# Editing a nanobody against RaiA

The target was ribosome-associated translation inhibitor RaiA from Bacteroidota.

Target sequence: MEIKIHSVHFHADQKLIDFINDKLSRIEQIFDKIHEAEVFLKLDANSHEVRDKIAEIKLNLPGKILFCEERSKVFEESVDEAVSHMLRQVKKYKEKIQGE

Starting nanobody, numbered sequentially along the chain: QVQLVESGGGLVQPGGSLRLSCAASGFIINFRIKNWVRQPPGKGLEWVSAISGDGAFQYYADSVEGRFTIIRDNDKKMVYLQMTSLKTEDTAVYYCARVTSVIIGEYDPSGDPEGQGTQVTVSS

Every structure and binding outcome described here was computed, not measured.

## Step 1: Ile33 to Met, Phe57 to His

The binder's Ile33 lay against the target's Phe67, Cys68 and Glu69, and its Phe57 against target Phe40 and Phe67. With Met33 and His57, the binder was predicted to be on par with the parent, here the starting design, which was retained.

Met33 lost target Cys68, while His57 kept both aromatic partners and added a hydrogen bond to target Glu56. Small gains and losses may have cancelled.

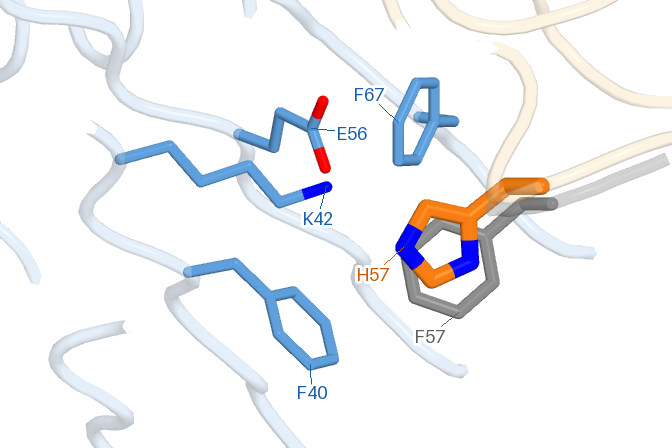
Phe57 to His, with the old side chain gray, the new one orange, and target Phe40, Lys42, Glu56 and Phe67 blue. These views use one predicted model apiece and draw its polar contacts as dashes; some don't hold up in repeat predictions, and the text doesn't count them.

## Step 2: Ile104 to Asp

Binder Ile104 packed against target Ile65, and their backbones shared a hydrogen bond. Ile104 to Asp made the predicted binding far worse, and the edit was dropped.

The variant could not be placed reliably on the target. A charged carboxylate probably suited the hydrophobic Ile65 poorly, because it would have to shed water without gaining a polar partner.

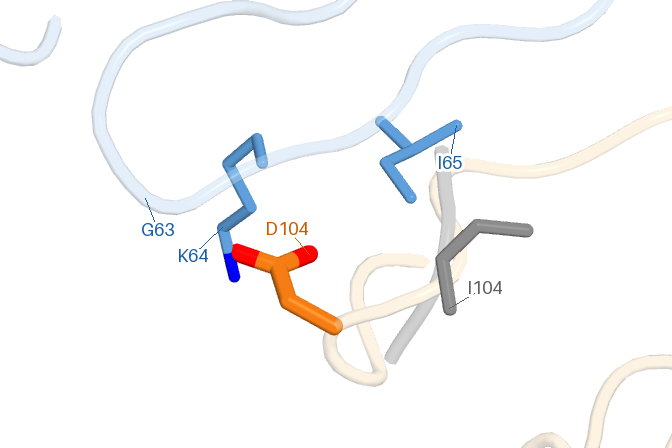
Ile104 to Asp, overlaid on the parent's pose beside target Gly63, Lys64 and Ile65.

## Step 3: Arg32 to Lys, Ile33 to Thr, Asp108 to Gly

In the binder, Arg32 formed a salt bridge with target Glu70, Ile33 covered target Phe67 through Glu69, and Asp108 grazed target Gln89. The modelled affinity conferred by these edits trailed the parent's by a wide margin, so none was kept.

No dependable complex emerged. Putting a smaller, polar threonine into a packed site was a plausible cause, although the three edits could not be separated.

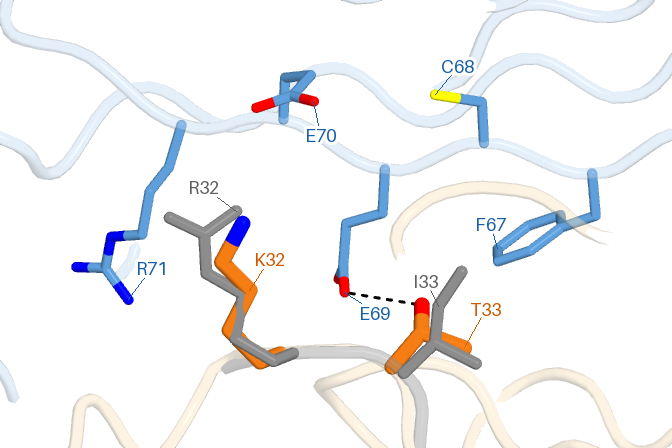
Ile33 to Thr and Arg32 to Lys, with target Phe67 through Arg71.

## Step 4: Ser101 to Asn, Asp108 to Ser

Binder Ser101 sat against target Cys68 and hydrogen-bonded to target His85, while binder Asp108 only brushed target Gln89. With both edits present, the binder's hold was expected to loosen greatly, and the parent stayed.

The binding geometry was too uncertain to read. Asparagine may have fitted badly where the small serine hydroxyl had been, but a role for position 108 could not be excluded.

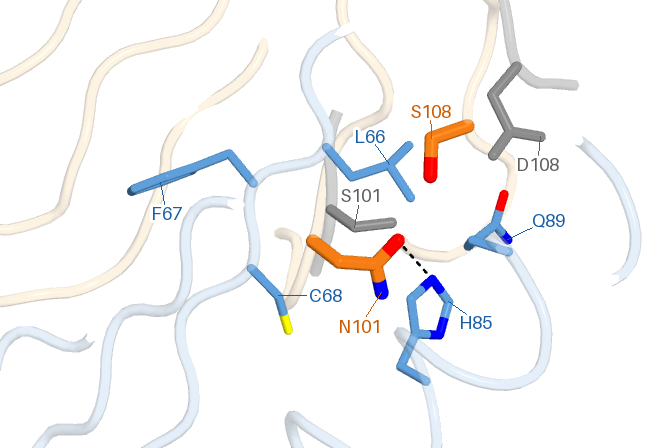
Ser101 to Asn and Asp108 to Ser, near target Cys68, His85 and Gln89.

## Step 5: Asp54 to Arg

The binder's Asp54 made a salt bridge with target Lys42, though it also lay near the negative target Glu56. Arginine here gave what was predicted to be a poorer binder than the parent, and it was discarded.

Arg54 rested on the target's Ile54, and the bridge was gone. Pairing with the lysine apparently mattered more than relieving the repulsion between two acids.

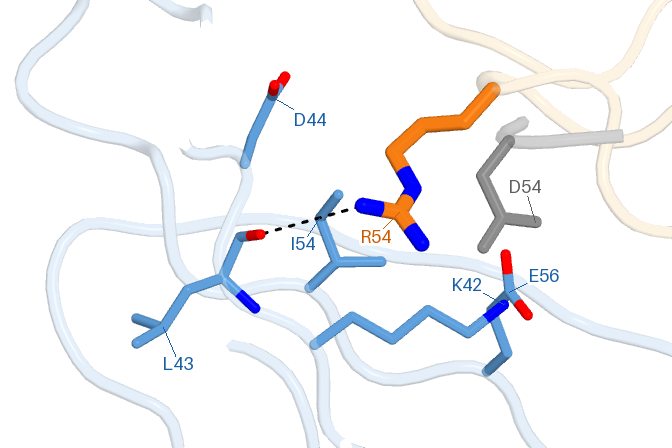
Binder Asp54 to Arg, with target Lys42, Asp44, Ile54 and Glu56.

## Step 6: Phe57 to Leu

The ring of binder Phe57 spanned target Phe40 and Phe67. Phe57 to Leu made the nanobody bind worse in the prediction, so phenylalanine remained.

Leu57 reached only target Phe67. Hydrophobicity alone seemed insufficient, and reach or flatness probably counted too, since the histidine of step 1 had touched both rings.

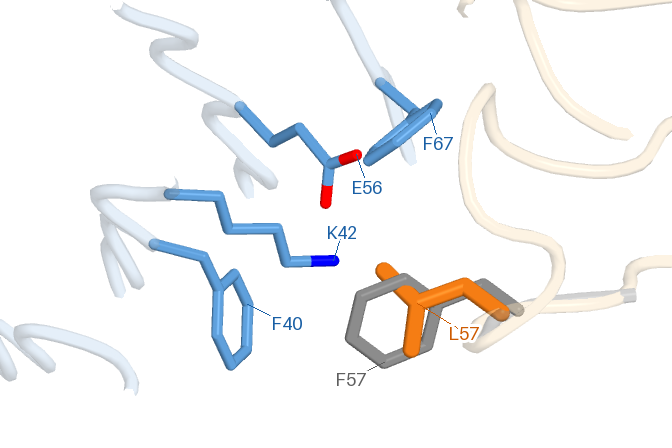
Phe57 to Leu, with target Phe40, Lys42, Glu56 and Phe67.

## Step 7: Ile103 to Leu

Binder Ile103 leaned on target Lys64 alone. The computed affinity conferred by Ile103 to Leu exceeded the parent's, and this variant became the new parent.

Leu103 kept that contact and added target Leu66. Leucine branches one carbon farther from the backbone than isoleucine, which likely placed its bulk closer to this hydrophobic neighbor.

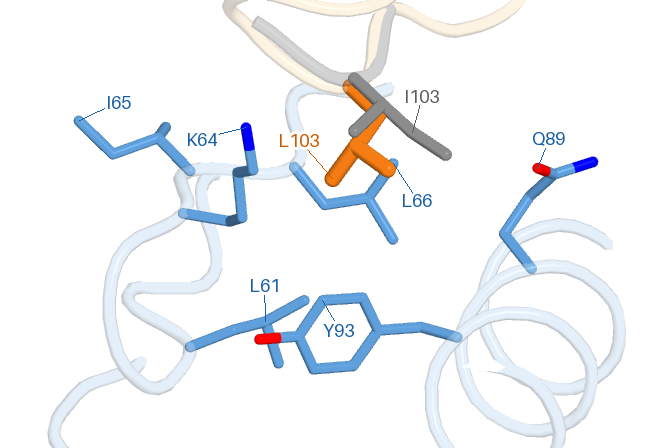
Ile103 to Leu, among target Leu61, Lys64, Leu66 and Tyr93.

## Step 8: Ile33 to Met, Phe57 to Arg, Thr100 to Ser

Binder Ile33 lay along target Phe67 through Glu69, and binder Phe57 on target Phe40 and Phe67. Binder Thr100 paired its backbone with target Glu69 and touched target Glu70 and His85. With all three edits, the modelled grip held about steady, and the parent was unchanged.

Met33 again lost target Cys68, while Ser100 kept the backbone pairing and hydrogen-bonded to target Glu70. Arg57 reached both rings and formed a salt bridge with target Glu56, a gain perhaps offset by the nearby positive charge of target Lys42.

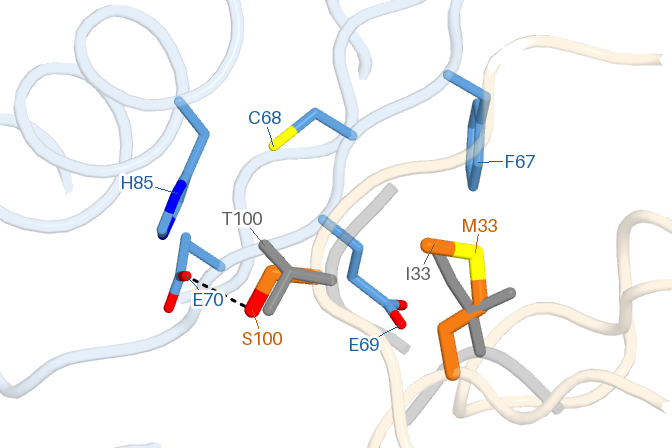
Thr100 to Ser and Ile33 to Met, with target Phe67 through Glu70 and His85.

## Step 9: Phe31 to Tyr, Arg32 to Lys

In this parent, Phe31 contacted target Asp44, Ile54 and Glu69, and Arg32 lay against target Arg71. Tyr31 with Lys32 yielded a better predicted binder, and both were carried forward.

Tyr31 retained only target Asp44, and Lys32 scarcely reached target Glu69. These sparser contacts did not explain the gain, and this step alone could not credit either edit.

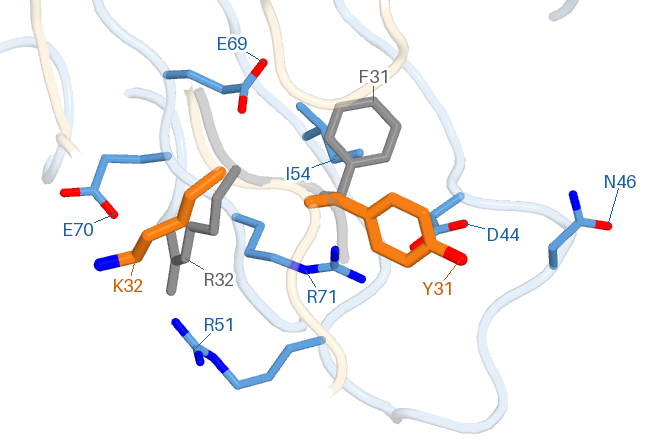
Phe31 to Tyr and Arg32 to Lys, near target Asp44, Ile54, Glu69 and Arg71.

## Step 10: Tyr59 to Thr, Leu103 to Ile

Binder Tyr59 rested on target Phe67, and binder Leu103 now touched target Lys64, Leu66 and Tyr93. The two edits made computed binding worse and were not adopted.

Thr59 had no lasting contact, and Ile103 exchanged the leucine's partners for target Gln89. Binder Phe57 also slipped off target Phe40. Lost hydrophobic packing at either edited site could have been responsible, and step 7 had already favored leucine at 103.

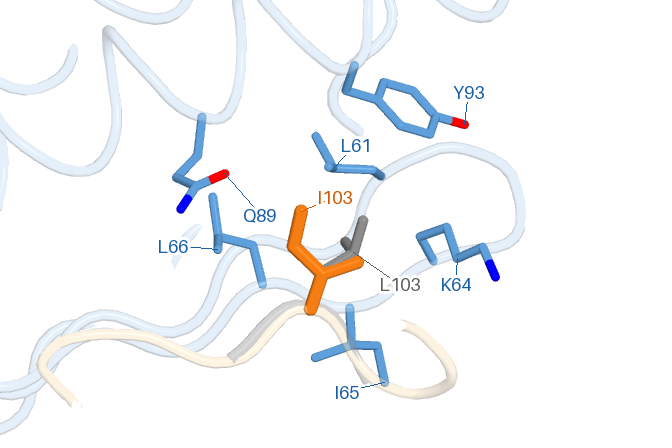
Leu103 to Ile, with target Lys64, Leu66, Gln89 and Tyr93.

## Step 11: Gly53 to Ser, Ala56 to Ser, Ile104 to Val

On the binder, the Gly53 backbone hydrogen-bonded to target Glu69, Ala56 skimmed target Lys42, and Ile104 paired with and packed against target Ile65. The predicted affinity with these edits surpassed the parent's, making this the next parent.

Ser53 added a side-chain hydrogen bond to target Glu69, and Ser56 made one to target Lys42. Val104 preserved the isoleucine's interactions, and binder Tyr59 gained contact with target Ile65. Small hydroxyl groups meeting charged partners offered a plausible explanation, though no edit was tested alone.

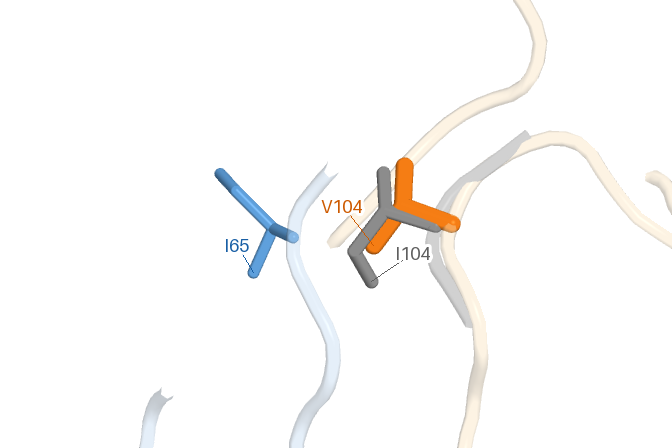
Ile104 to Val, beside target Ile65.

## Step 12: Lys32 to Arg

Binder Lys32 made only glancing contact with target Glu69. With arginine restored, the binder's hold was predicted to loosen, so lysine stayed.

Arg32 touched that glutamate just as lightly, while binder Leu103 lost target Tyr93. The local contacts gave no clear reason, but this single reversal suggested that lysine had contributed in step 9.

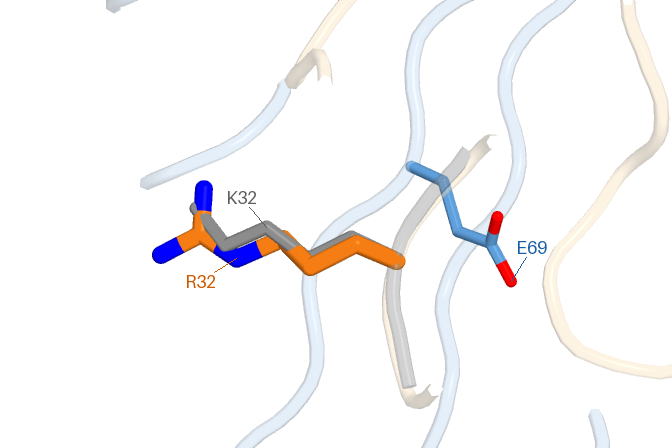
Lys32 to Arg, beside target Glu69.

## Step 13: Ile33 to His, Phe57 to Tyr, Glu106 to Asp

The binder's Ile33 covered target Phe67 through Glu69, its Phe57 met target Phe40, Glu56 and Phe67, and its Glu106 formed salt bridges with target Lys64 and Lys96. Together the edits produced a far poorer binder in the prediction and were set aside.

There was no trustworthy structure to inspect. A polar ring at 33, an extra hydroxyl at 57 or a shorter acid at 106 could each have disturbed the fit.

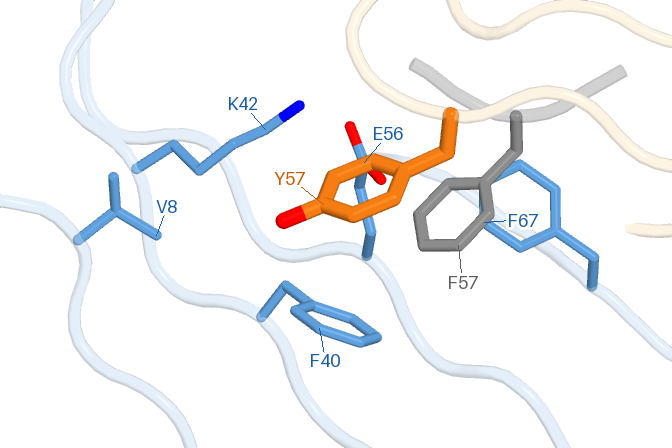
Phe57 to Tyr, with target Val8, Phe40, Lys42, Glu56 and Phe67.

## Step 14: Gln58 to Ile

Binder Gln58 had no consistent contact with the target. Gln58 to Ile made the modelled binding better, and the edit joined the parent.

Ile58 had no regular target partner either, so contacts did not account for the result. Isoleucine favors extended backbones and might have steadied the flanking binder residues Phe57 and Tyr59.

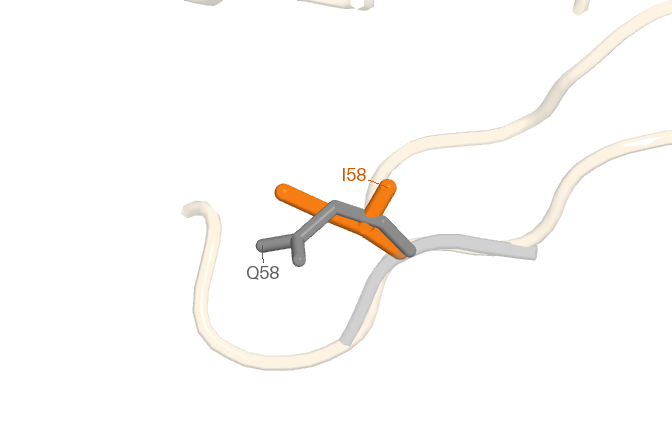
Gln58 to Ile, with no target residue near enough to draw.

## Step 15: Ser110 to Asp, Asp112 to Gly

Neither Ser110 nor Asp112 of the binder engaged the target persistently. The expected affinity with these edits roughly equalled that of the parent, which was kept.

Asp110 formed a salt bridge with target Lys92, while Gly112 found no partner. The bridge may have been worth little because water competes well for exposed charges, or the glycine may have offset it.

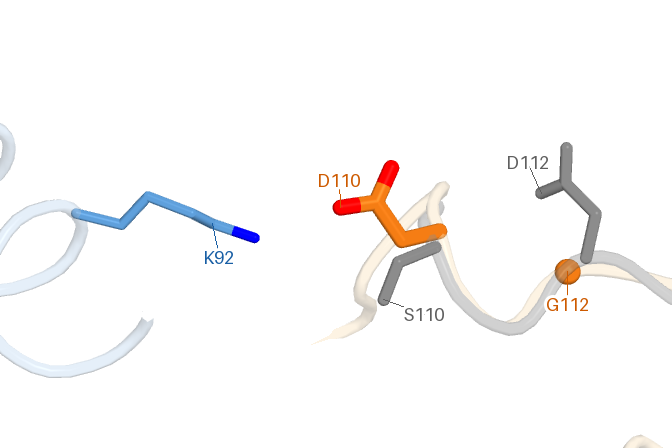
Ser110 to Asp and Asp112 to Gly, with target Lys92.

## Step 16: Asn30 to Ser, Ser101 to Val, Gly111 to Asp

Binder Asn30 and Gly111 lacked stable target contacts, whereas binder Ser101 nestled against target Cys68 and His85, hydrogen-bonding to the latter. With these edits in place, the computed hold loosened, and the parent stood.

Val101 touched target Cys68, His85 and Gln89 but had no hydroxyl for the hydrogen bond. Binder Thr100 also lost its backbone pairing with target Glu69. The branched valine may have displaced the loop, though it was not tested separately.

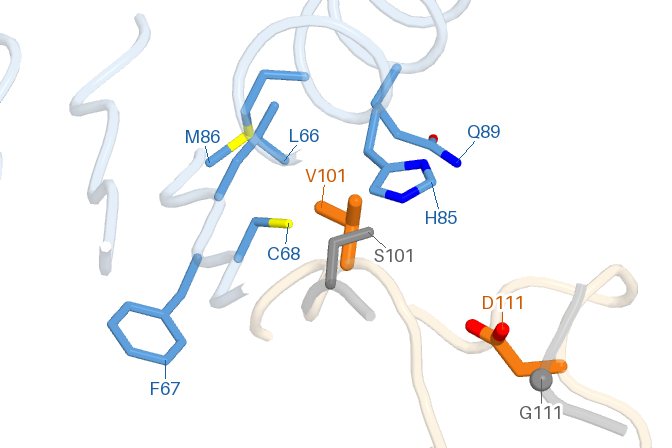
Ser101 to Val and Gly111 to Asp, with target Cys68, His85 and Gln89.

## Step 17: Asn30 to Ser

Binder Asn30, which had no steady partner on the target, was now edited alone. The resulting binder was predicted to be level with the parent and did not replace it.

Ser30 likewise made no lasting contact. This pointed to Val101, Asp111 or both as the source of the loss in step 16.

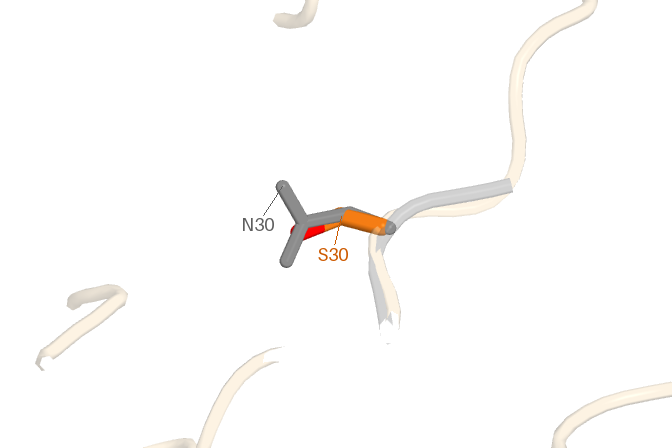
Asn30 to Ser, with no target residue close enough to show.

## The final design and what the target favors

The best design came from step 14 and was predicted to bind far better than the start, with a confidently modelled interface. It carried Phe31 to Tyr, Arg32 to Lys, Gly53 to Ser, Ala56 to Ser, Gln58 to Ile, Ile103 to Leu and Ile104 to Val.

Final sequence: QVQLVESGGGLVQPGGSLRLSCAASGFIINYKIKNWVRQPPGKGLEWVSAISSDGSFIYYADSVEGRFTIIRDNDKKMVYLQMTSLKTEDTAVYYCARVTSVLVGEYDPSGDPEGQGTQVTVSS

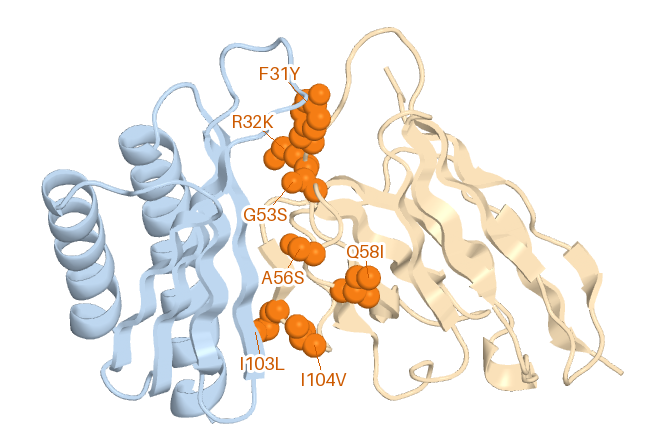
The final complex, with the target pale blue, the binder pale orange and the side chains that differ from the start as orange spheres.

The predictions favored a binder that paired with the target's strand, using the backbones of Thr100, Val102 and Val104 against target Glu69, Phe67 and Ile65. Along this binder segment they favored a small hydroxyl at 101 for target His85, leucine at 103 for target Leu66 and Tyr93, and a branched hydrophobic residue at 104. Binder Ile33, Phe57 and Tyr59 gathered around target Phe67, with position 57 apparently needing to reach target Phe40 as well.

Around that core, the preferred design matched binder Asp54 and Ser56 to target Lys42, binder Ser53 to target Glu69, and binder Glu106 to target Lys64 and Lys96. Binder Lys32 and Ile58 were also favored, for reasons the contacts did not reveal.

The predictions argued directly against Asp104, Arg54, Leu57 and a return to Arg32 in the binder. They also suggested caution with threonine or histidine at 33, larger side chains at 101, and shorter ones at 59 or 106, although those edits were only tried in combination.